A phenylalanine on a loop of the target, a phospholipid:lipid palmitoyltransferase from Pseudomonadota, met several side chains of a 67-residue helical minibinder within a largely hydrophobic site. All structures and effects on binding described here were computed, not measured.

Target sequence: MNFRVFSAILPGLLSLNAQAVEQPRWFAQQWDAASAEVKAISEQGKWDFYEPVYAWHLPYAYNSGQRDRYNNTPWPAVGIGKGYYDEQGNRSGLYAMEFIDSNKKWSAMAGYGKTWLYGNREGFNYGPGVTAGLMTREDYFGRFPFPAILPTATLGYDSFKIETAYVAGFKKGTGNILFFWLKYELK

Starting binder: SLPLEMFRAQADGFVIVADYAPPSVQDEFIEEFEDMAEEFDEDDPEERELAEMSRETVREIRRRAAQ

Modelled complex:
């Protein structure tokens, strides 16, 4: 477990520093919104605990031999974050996770997630979402962090959620994975 | 479209992160986008746009690295 990575990433995200050398126009427009979300999470967020549980390599993109090799339970695994419910009842938060990827290598991700929730916050609830963050993988880019933006979906009851992210694939033998985790939102 | 916007956001993220990366990592980012550009079907207008975005990303990483 790389505990120092968790220690540095999560406080850094909560202390957000808008230092940028040169940004594309689209990204500059998103920066003010991101800063407001980080502030709200810092001021009113409650702890979230995450447990990655499965990576499912989709059958349309992987044969059964590949799925037998790559589908995994990502143990050991743990995650922590802070999140809050906005005025519309949607959940926003920051997180950091560490887990074993499908190649049996250490991976970590830290970022922001938002879920648009329908249903009853104190009962069954569900909805789509998005996460954006930085990921490190032992065998990619010399362990240098790279950005990841993933669509997500949530099914929950009160504080307990089952969530998934879709990792799109544009090259043979990569991506097209549903990654699953459990989340508990402390009140 | 939403898939194109998400791809552009992802690519812009790589450009920004590359500013803090050593040259060997910048080269790996470039290779990834070059590989994606080759995989897209240029006969499909949407995939052509994705391929063009990928090539633009490579050029921008290189341009910033030369500053």
């Amino acid at each position: 477990m790389n505990f120092r990575v968790f220690s540095a990433i999560l406080p850094g995200l909560l202390s957000l520093n808008a230092q940028a050398v040169e940004q594309p126009r689209w990204f500059a427009q998103q920066w003010d919104a991101a800063s407001a979300e980080v502030k709200a999470i810092s001021e009113q967020g409650k702890w979230d605990f995450y447990e990655p549980v499965y990576a499912w390599h989709l059958p349309y993109a992987y044969n059964s031999g590949q799925r037998d090799r790559y589908n995994n339970t990502p143990w050991p695994a743990v995650g922590i974050g802070k999140g809050y419910y906005d005025e519309q009842g949607n959940r926003s938060g920051l997180y950091a996770m560490e887990f074993i990827d499908s190649n049996k290598k250490w991976s970590a991700m830290a970022g922001y997630g938002k879920t648009w929730l329908y249903g009853n916050r104190e009962g069954f609830n569900y909805g789509p979402g998005v996460t954006a963050g930085l990921m490190t993988r032992e065998d990619y880019f010399g362990r240098f962090p790279f950005p990841a933006i993933l669509p997500t979906a949530t099914l929950g009851y009160d504080s307990f959620k089952i969530e998934t992210a879709y990792v799109a694939g544009f090259k043979k033998g990569t991506g097209n994975i549903l990654f699953f985790w459990l989340k508990y939102e402390l009140k | 479209s939403l898939p194109l916007e998400m791809f552009r956001a992802q690519a812009d993220g790589f450009v920004i992160v590359a500013d803090y990366a050593p040259p060997s990592v910048q080269d790996e980012f470039i290779e990834e986008f070059e590989d994606m550009a080759e995989e897209f079907d240029e006969d499909d207008p949407e995939e052509r746009e994705l391929a063009e975005m990928s090539r633009e990303t490579v050029r921008e990483i290189r341009r910033r690295a030369a500053q």

That residue, target Phe141, contacted the binder's first and second helices. Each trial mutated the baseline, the best design up to that point, and was compared with it.

## Trial 1: Val25Leu

Val25Leu changed a residue in the binder's second helix that lay against target Phe141 and Phe144. The leucine form was predicted to perform far worse than the baseline and was discarded. No reliable pose emerged. Leucine branches farther from the backbone than valine and may have fitted poorly between the rings.

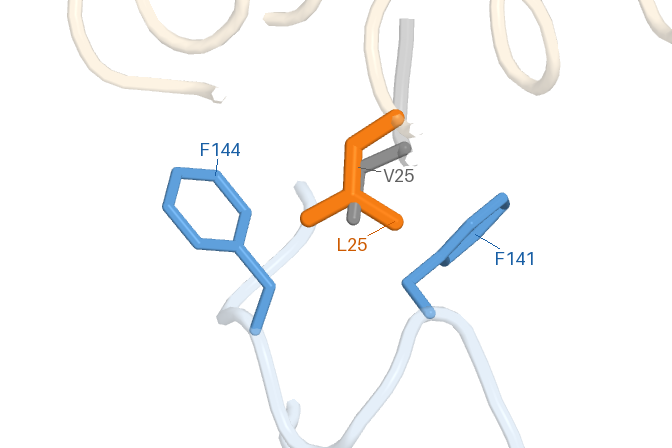
Binder Val25Leu beside target Phe141 and Phe144, with the old side chain in gray, the new one in orange and target residues in blue. Each close-up shows one of several predicted models, with close polar atoms joined by dashes; some don't hold up in repeat predictions, and the text doesn't count them.

## Trial 2: Val25Ile

Val25Ile altered the same contact with target Phe141 and Phe144. Predicted binding was essentially unchanged, and valine was retained. Isoleucine reached both rings, although the pose shifted. Since isoleucine and leucine are the same size, the position probably favored the β-branched shape that isoleucine shares with valine.

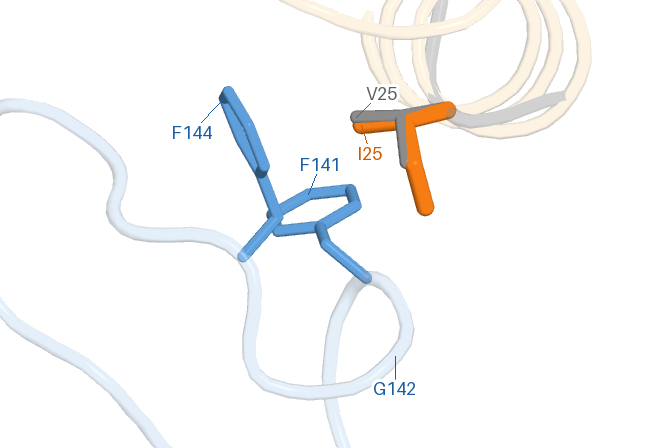
Val25Ile near target Phe141, Gly142 and Phe144, with the old binder superposed on the new pose.

## Trial 3: Glu60Gly

Glu60Gly removed a side chain in the binder's third helix that had no persistent target contact. Predicted affinity stood level with the baseline, and the mutation was not kept. Glycine likewise made no lasting contact. The pose moved, costing binder Gln10 its hydrogen bond to the target Pro147 backbone and binder Ile16 its contact with target Phe27. The contacts did not explain why these losses mattered so little.

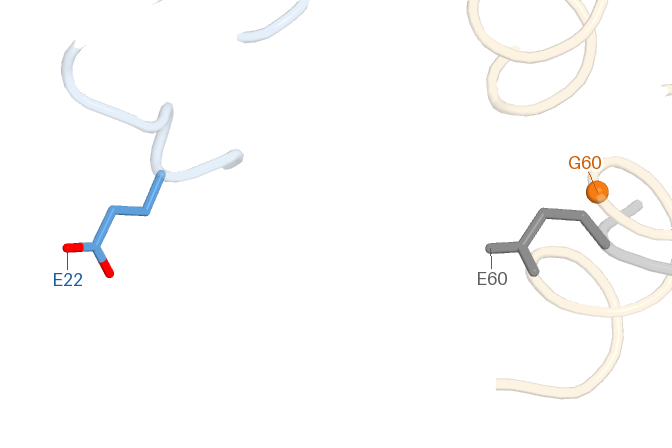
Glu60Gly, shown with target Glu22.

## Trial 4: Phe14Tyr

Phe14Tyr added a hydroxyl to a ring in the binder's first helix that rested on target Phe141, Phe146 and Pro147. The variant was expected to bind about as tightly as the baseline, so phenylalanine stayed. Tyrosine kept the same partners, suggesting that the ring supplied the packing and the hydroxyl was merely tolerated.

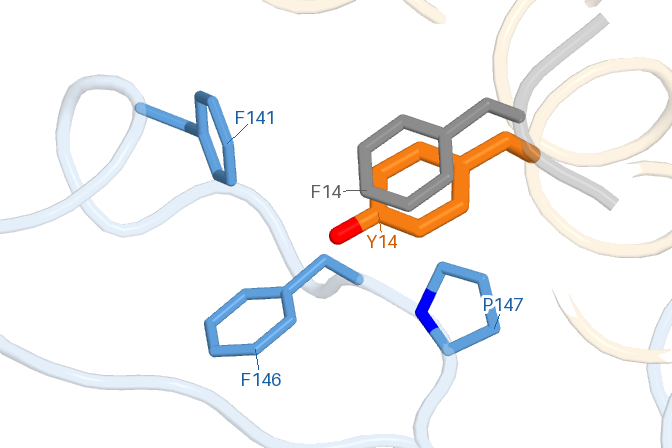
Phe14Tyr with target Phe141, Phe146 and Pro147.

## Trial 5: Ile16Val

Ile16Val shortened a side chain in the binder's first helix that touched target Phe27. The complex was predicted to form about as readily as before, and the baseline was unchanged. Valine touched target Leu14 instead. One hydrophobic contact may have replaced the other, or neither contributed much.

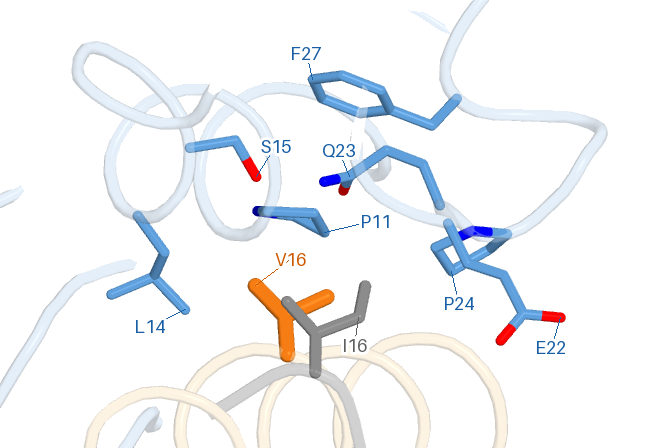
Ile16Val with nearby target residues, including Leu14, Pro24 and Phe27.

## Trial 6: Pro22Asp

Pro22Asp replaced a proline that sat against target Phe144, in the loop joining the binder's first two helices. Modelled binding fell sharply, and the mutation was rejected. The variant could not be placed with confidence. Aspartate probably brought a charge to an aromatic surface while removing a ring that had stiffened the loop.

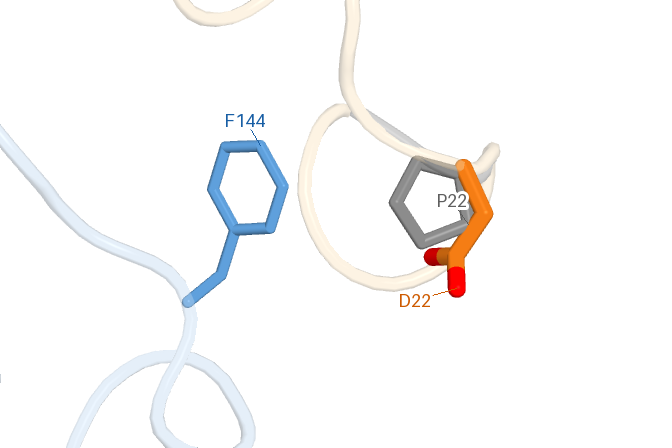
Pro22Asp beside target Phe144, with the variant superposed on the earlier design's pose.

## Trial 7: Phe14Met

Phe14Met put a flexible hydrophobic chain in place of the binder ring touching target Phe141, Phe146 and Pro147. The methionine form performed worse than the baseline in the prediction and was set aside. Methionine retained only Pro147. Binder Gln10 also lost its contact with target Ala148, and binder Phe29 with target Phe146. Hydrophobicity alone seemed insufficient, perhaps because a broad ring supported the surrounding packing.

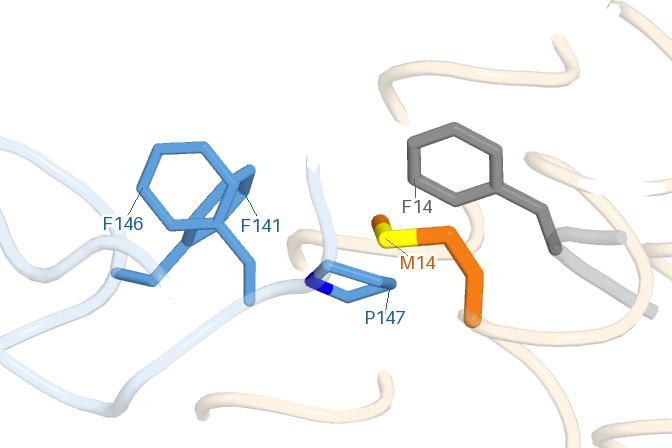
Phe14Met with target Phe141, Phe146 and Pro147.

## Trial 8: Phe29Ile

Phe29Ile exchanged a ring in the binder's second helix, in contact with target Phe141 and Phe146, for a branched chain. Computed binding weakened, and the mutation was dropped. Isoleucine held Phe141 but no longer reached Phe146, a loss that a new contact between binder Glu32 and target Phe141 apparently failed to offset.

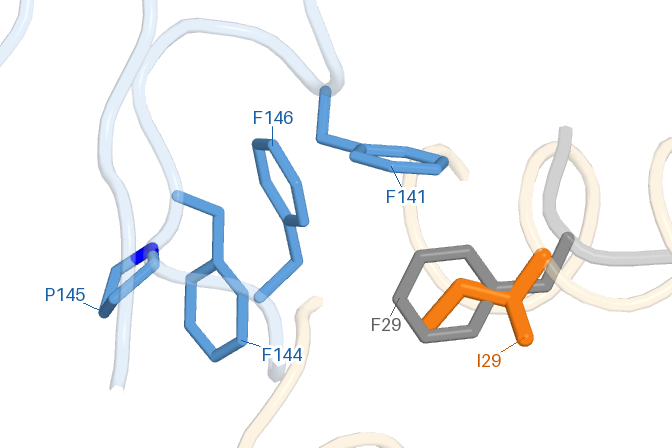
Phe29Ile with target Phe141, Phe144, Pro145 and Phe146.

## Trial 9: Phe14Gln

Phe14Gln placed an amide where the binder's ring had met target Phe141, Phe146 and Pro147. Predicted affinity stood far below that of the baseline, which was retained. No dependable pose was obtained. Glutamine probably lost the aromatic packing, as methionine had, while also bringing a polar group into hydrophobic surroundings.

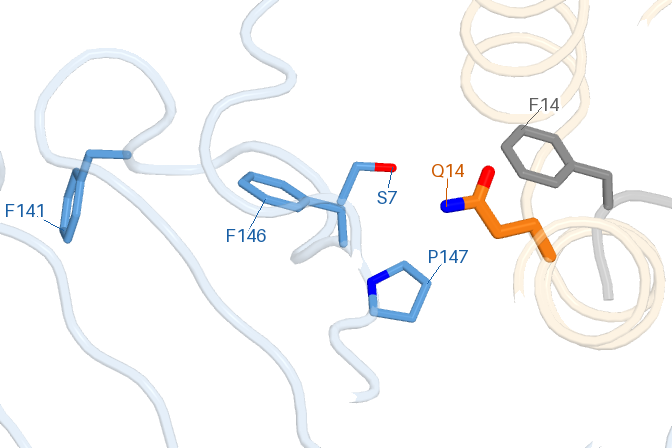
Phe14Gln with nearby target residues, including Phe141, Phe146 and Pro147.

## Trial 10: Phe14Arg

Phe14Arg introduced a positive charge at the same binder contact with target Phe141, Phe146 and Pro147. This variant was expected to bind much less tightly and was not kept. Its placement was also uncertain. Arginine can stack on aromatic rings, but here the cost of shielding its charge from water probably outweighed any such benefit. Among the substitutions at this position, only the aromatic tyrosine had matched phenylalanine.

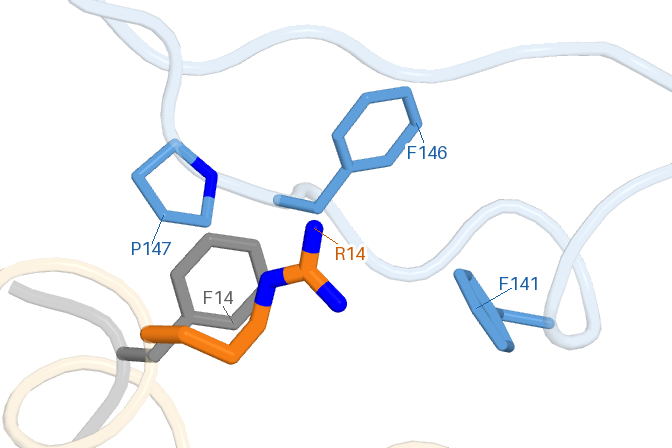
Phe14Arg with target Phe141, Phe146 and Pro147.

## Trial 11: Glu28Tyr

Glu28Tyr replaced a residue in the binder's second helix that both leaned on target Phe141 and hydrogen-bonded to its backbone. The complex was predicted to form far less readily, so glutamate stayed. No convincing pose was found. The rigid, bulky ring was probably unable to reproduce the hydrogen bond and may have crowded the target loop.

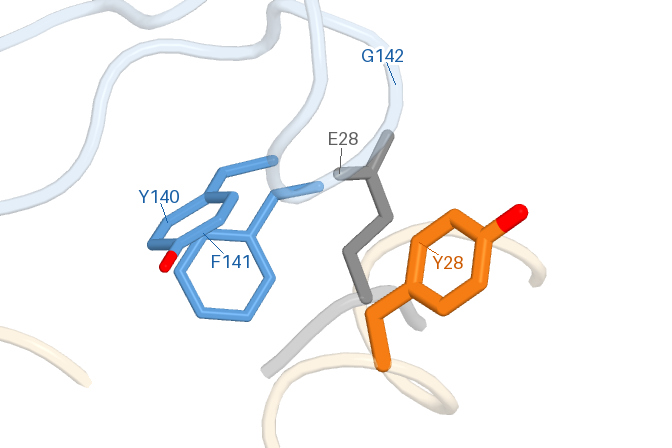
Glu28Tyr with target Tyr140, Phe141 and Gly142.

## Trial 12: Phe29Tyr

Phe29Tyr added a hydroxyl to the binder ring lying against target Phe141 and Phe146. Modelled binding moved upward, and the variant became the baseline. Tyrosine preserved that packing and formed a hydrogen bond to the backbone of target Pro145. The gain probably arose because a backbone carbonyl lay within reach of the hydroxyl, which had found no such partner at binder position 14.

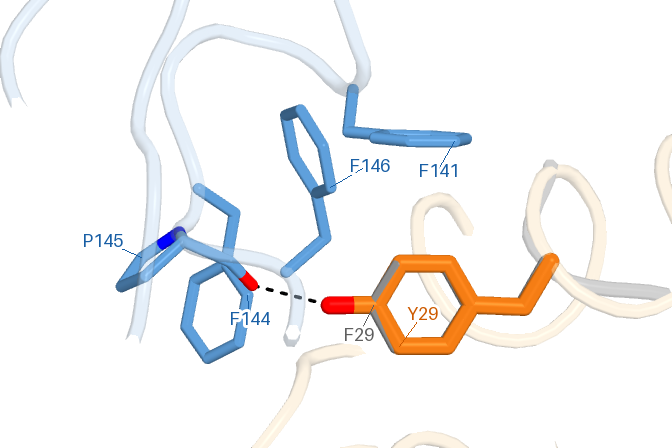
Phe29Tyr with target Phe141, Phe144, Pro145 and Phe146.

## Trial 13: Gln10Asn

Gln10Asn, made on the Tyr29 baseline, shortened an amide side chain in the binder's first helix. Glutamine had hydrogen-bonded to the backbone of target Pro147 and Ile149 and touched Ala148. The asparagine form was predicted to outperform the baseline and was carried forward.

Asparagine kept the hydrogen bond to Ile149 and also packed against that residue, giving up Pro147 and Ala148. As the pose shifted, binder Met6 left target Pro151, binder Ile16 left target Phe27, and binder Glu60 moved away from the like charge of target Glu22. A closer fit at the strand or reduced repulsion may have helped, but the contacts did not settle the cause.

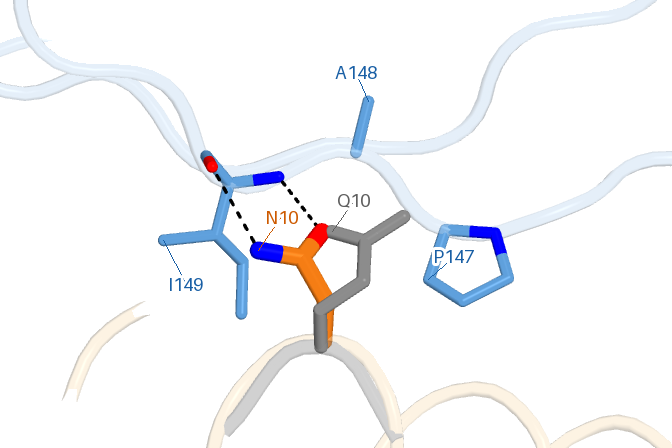
Gln10Asn with target Pro147, Ala148 and Ile149, the old binder being superposed on the new pose.

## Trial 14: Met6Phe

Met6Phe, made on the baseline carrying Asn10 and Tyr29, altered a residue in the binder's first helix that touched target Ile149 and Leu150. Predicted binding improved, and the mutation was adopted. In a shifted pose, phenylalanine kept these partners, regained target Pro151 and extended to target Val130. The broad ring probably covered the hydrophobic strand surface more fully than methionine had.

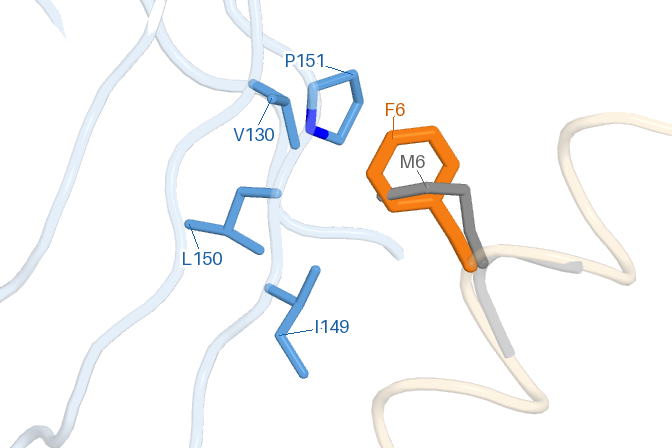
Met6Phe with target Val130, Ile149, Leu150 and Pro151, the old binder being superposed on the new pose.

## Trial 15: Glu39Asp

Glu39Asp shortened an acidic residue in the binder's second helix that rested against target Lys171. Computed affinity stood about level with the baseline, and glutamate was retained. Aspartate only grazed the lysine. The pose moved, and binder Asp35 and Met36 lost their packing with target Lys171 and Phe170, respectively, while binder Phe6 gained target Phe3. The salt bridges from binder Glu32 and Asp35 to Lys171 persisted and may have limited the effect.

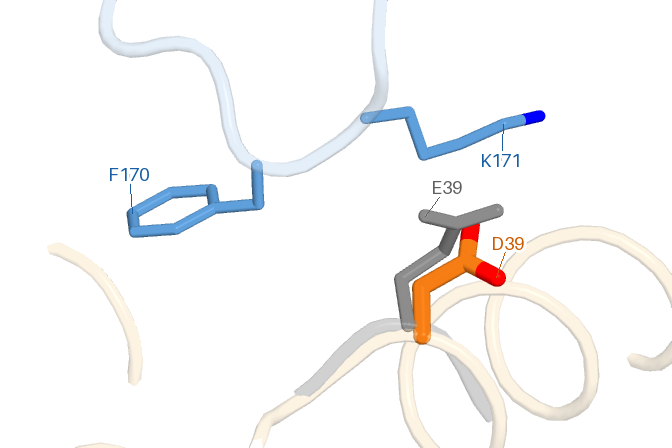
Glu39Asp with target Phe170 and Lys171, the old binder being superposed on the new pose.

## Final design and site preferences

The best design was Met6Phe+Gln10Asn+Phe29Tyr. It was predicted to bind far better than the starting binder, with a confidently modelled interface.

Final binder: SLPLEFFRANADGFVIVADYAPPSVQDEYIEEFEDMAEEFDEDDPEERELAEMSRETVREIRRRAAQ

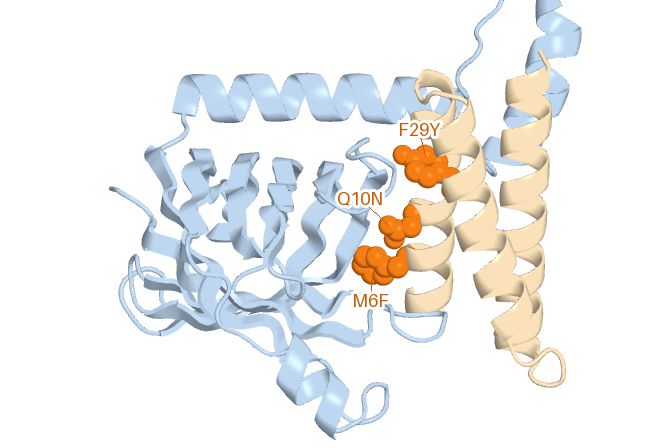
The whole final complex, with the target in pale blue, the binder in pale orange and the side chains of Met6Phe+Gln10Asn+Phe29Tyr as orange spheres.

The predictions favored aromatic rings at binder positions 6, 14 and 29. Phe6 covered target Val130 and Ile149 to Pro151, while positions 14 and 29 together engaged target Phe141, Phe146 and Pro147. Near target Phe144, the preference was for proline over aspartate at binder position 22 and for valine or isoleucine at 25.

The favored polar groups met the target backbone: binder Asn10 at Ile149, Glu28 at Phe141 and Tyr29 at Pro145. Binder Glu32 and Asp35 paired with target Lys171, and binder Phe7, Met36 and Phe40 surrounded target Phe170, although these binder residues were never varied. The changes tried at binder positions 16, 39 and 60 made little difference.

The predictions argued against replacing the ring at binder position 14 or 29 with a non-aromatic chain, and especially against an amide or charge at 14, aspartate at 22, leucine at 25 and tyrosine at 28.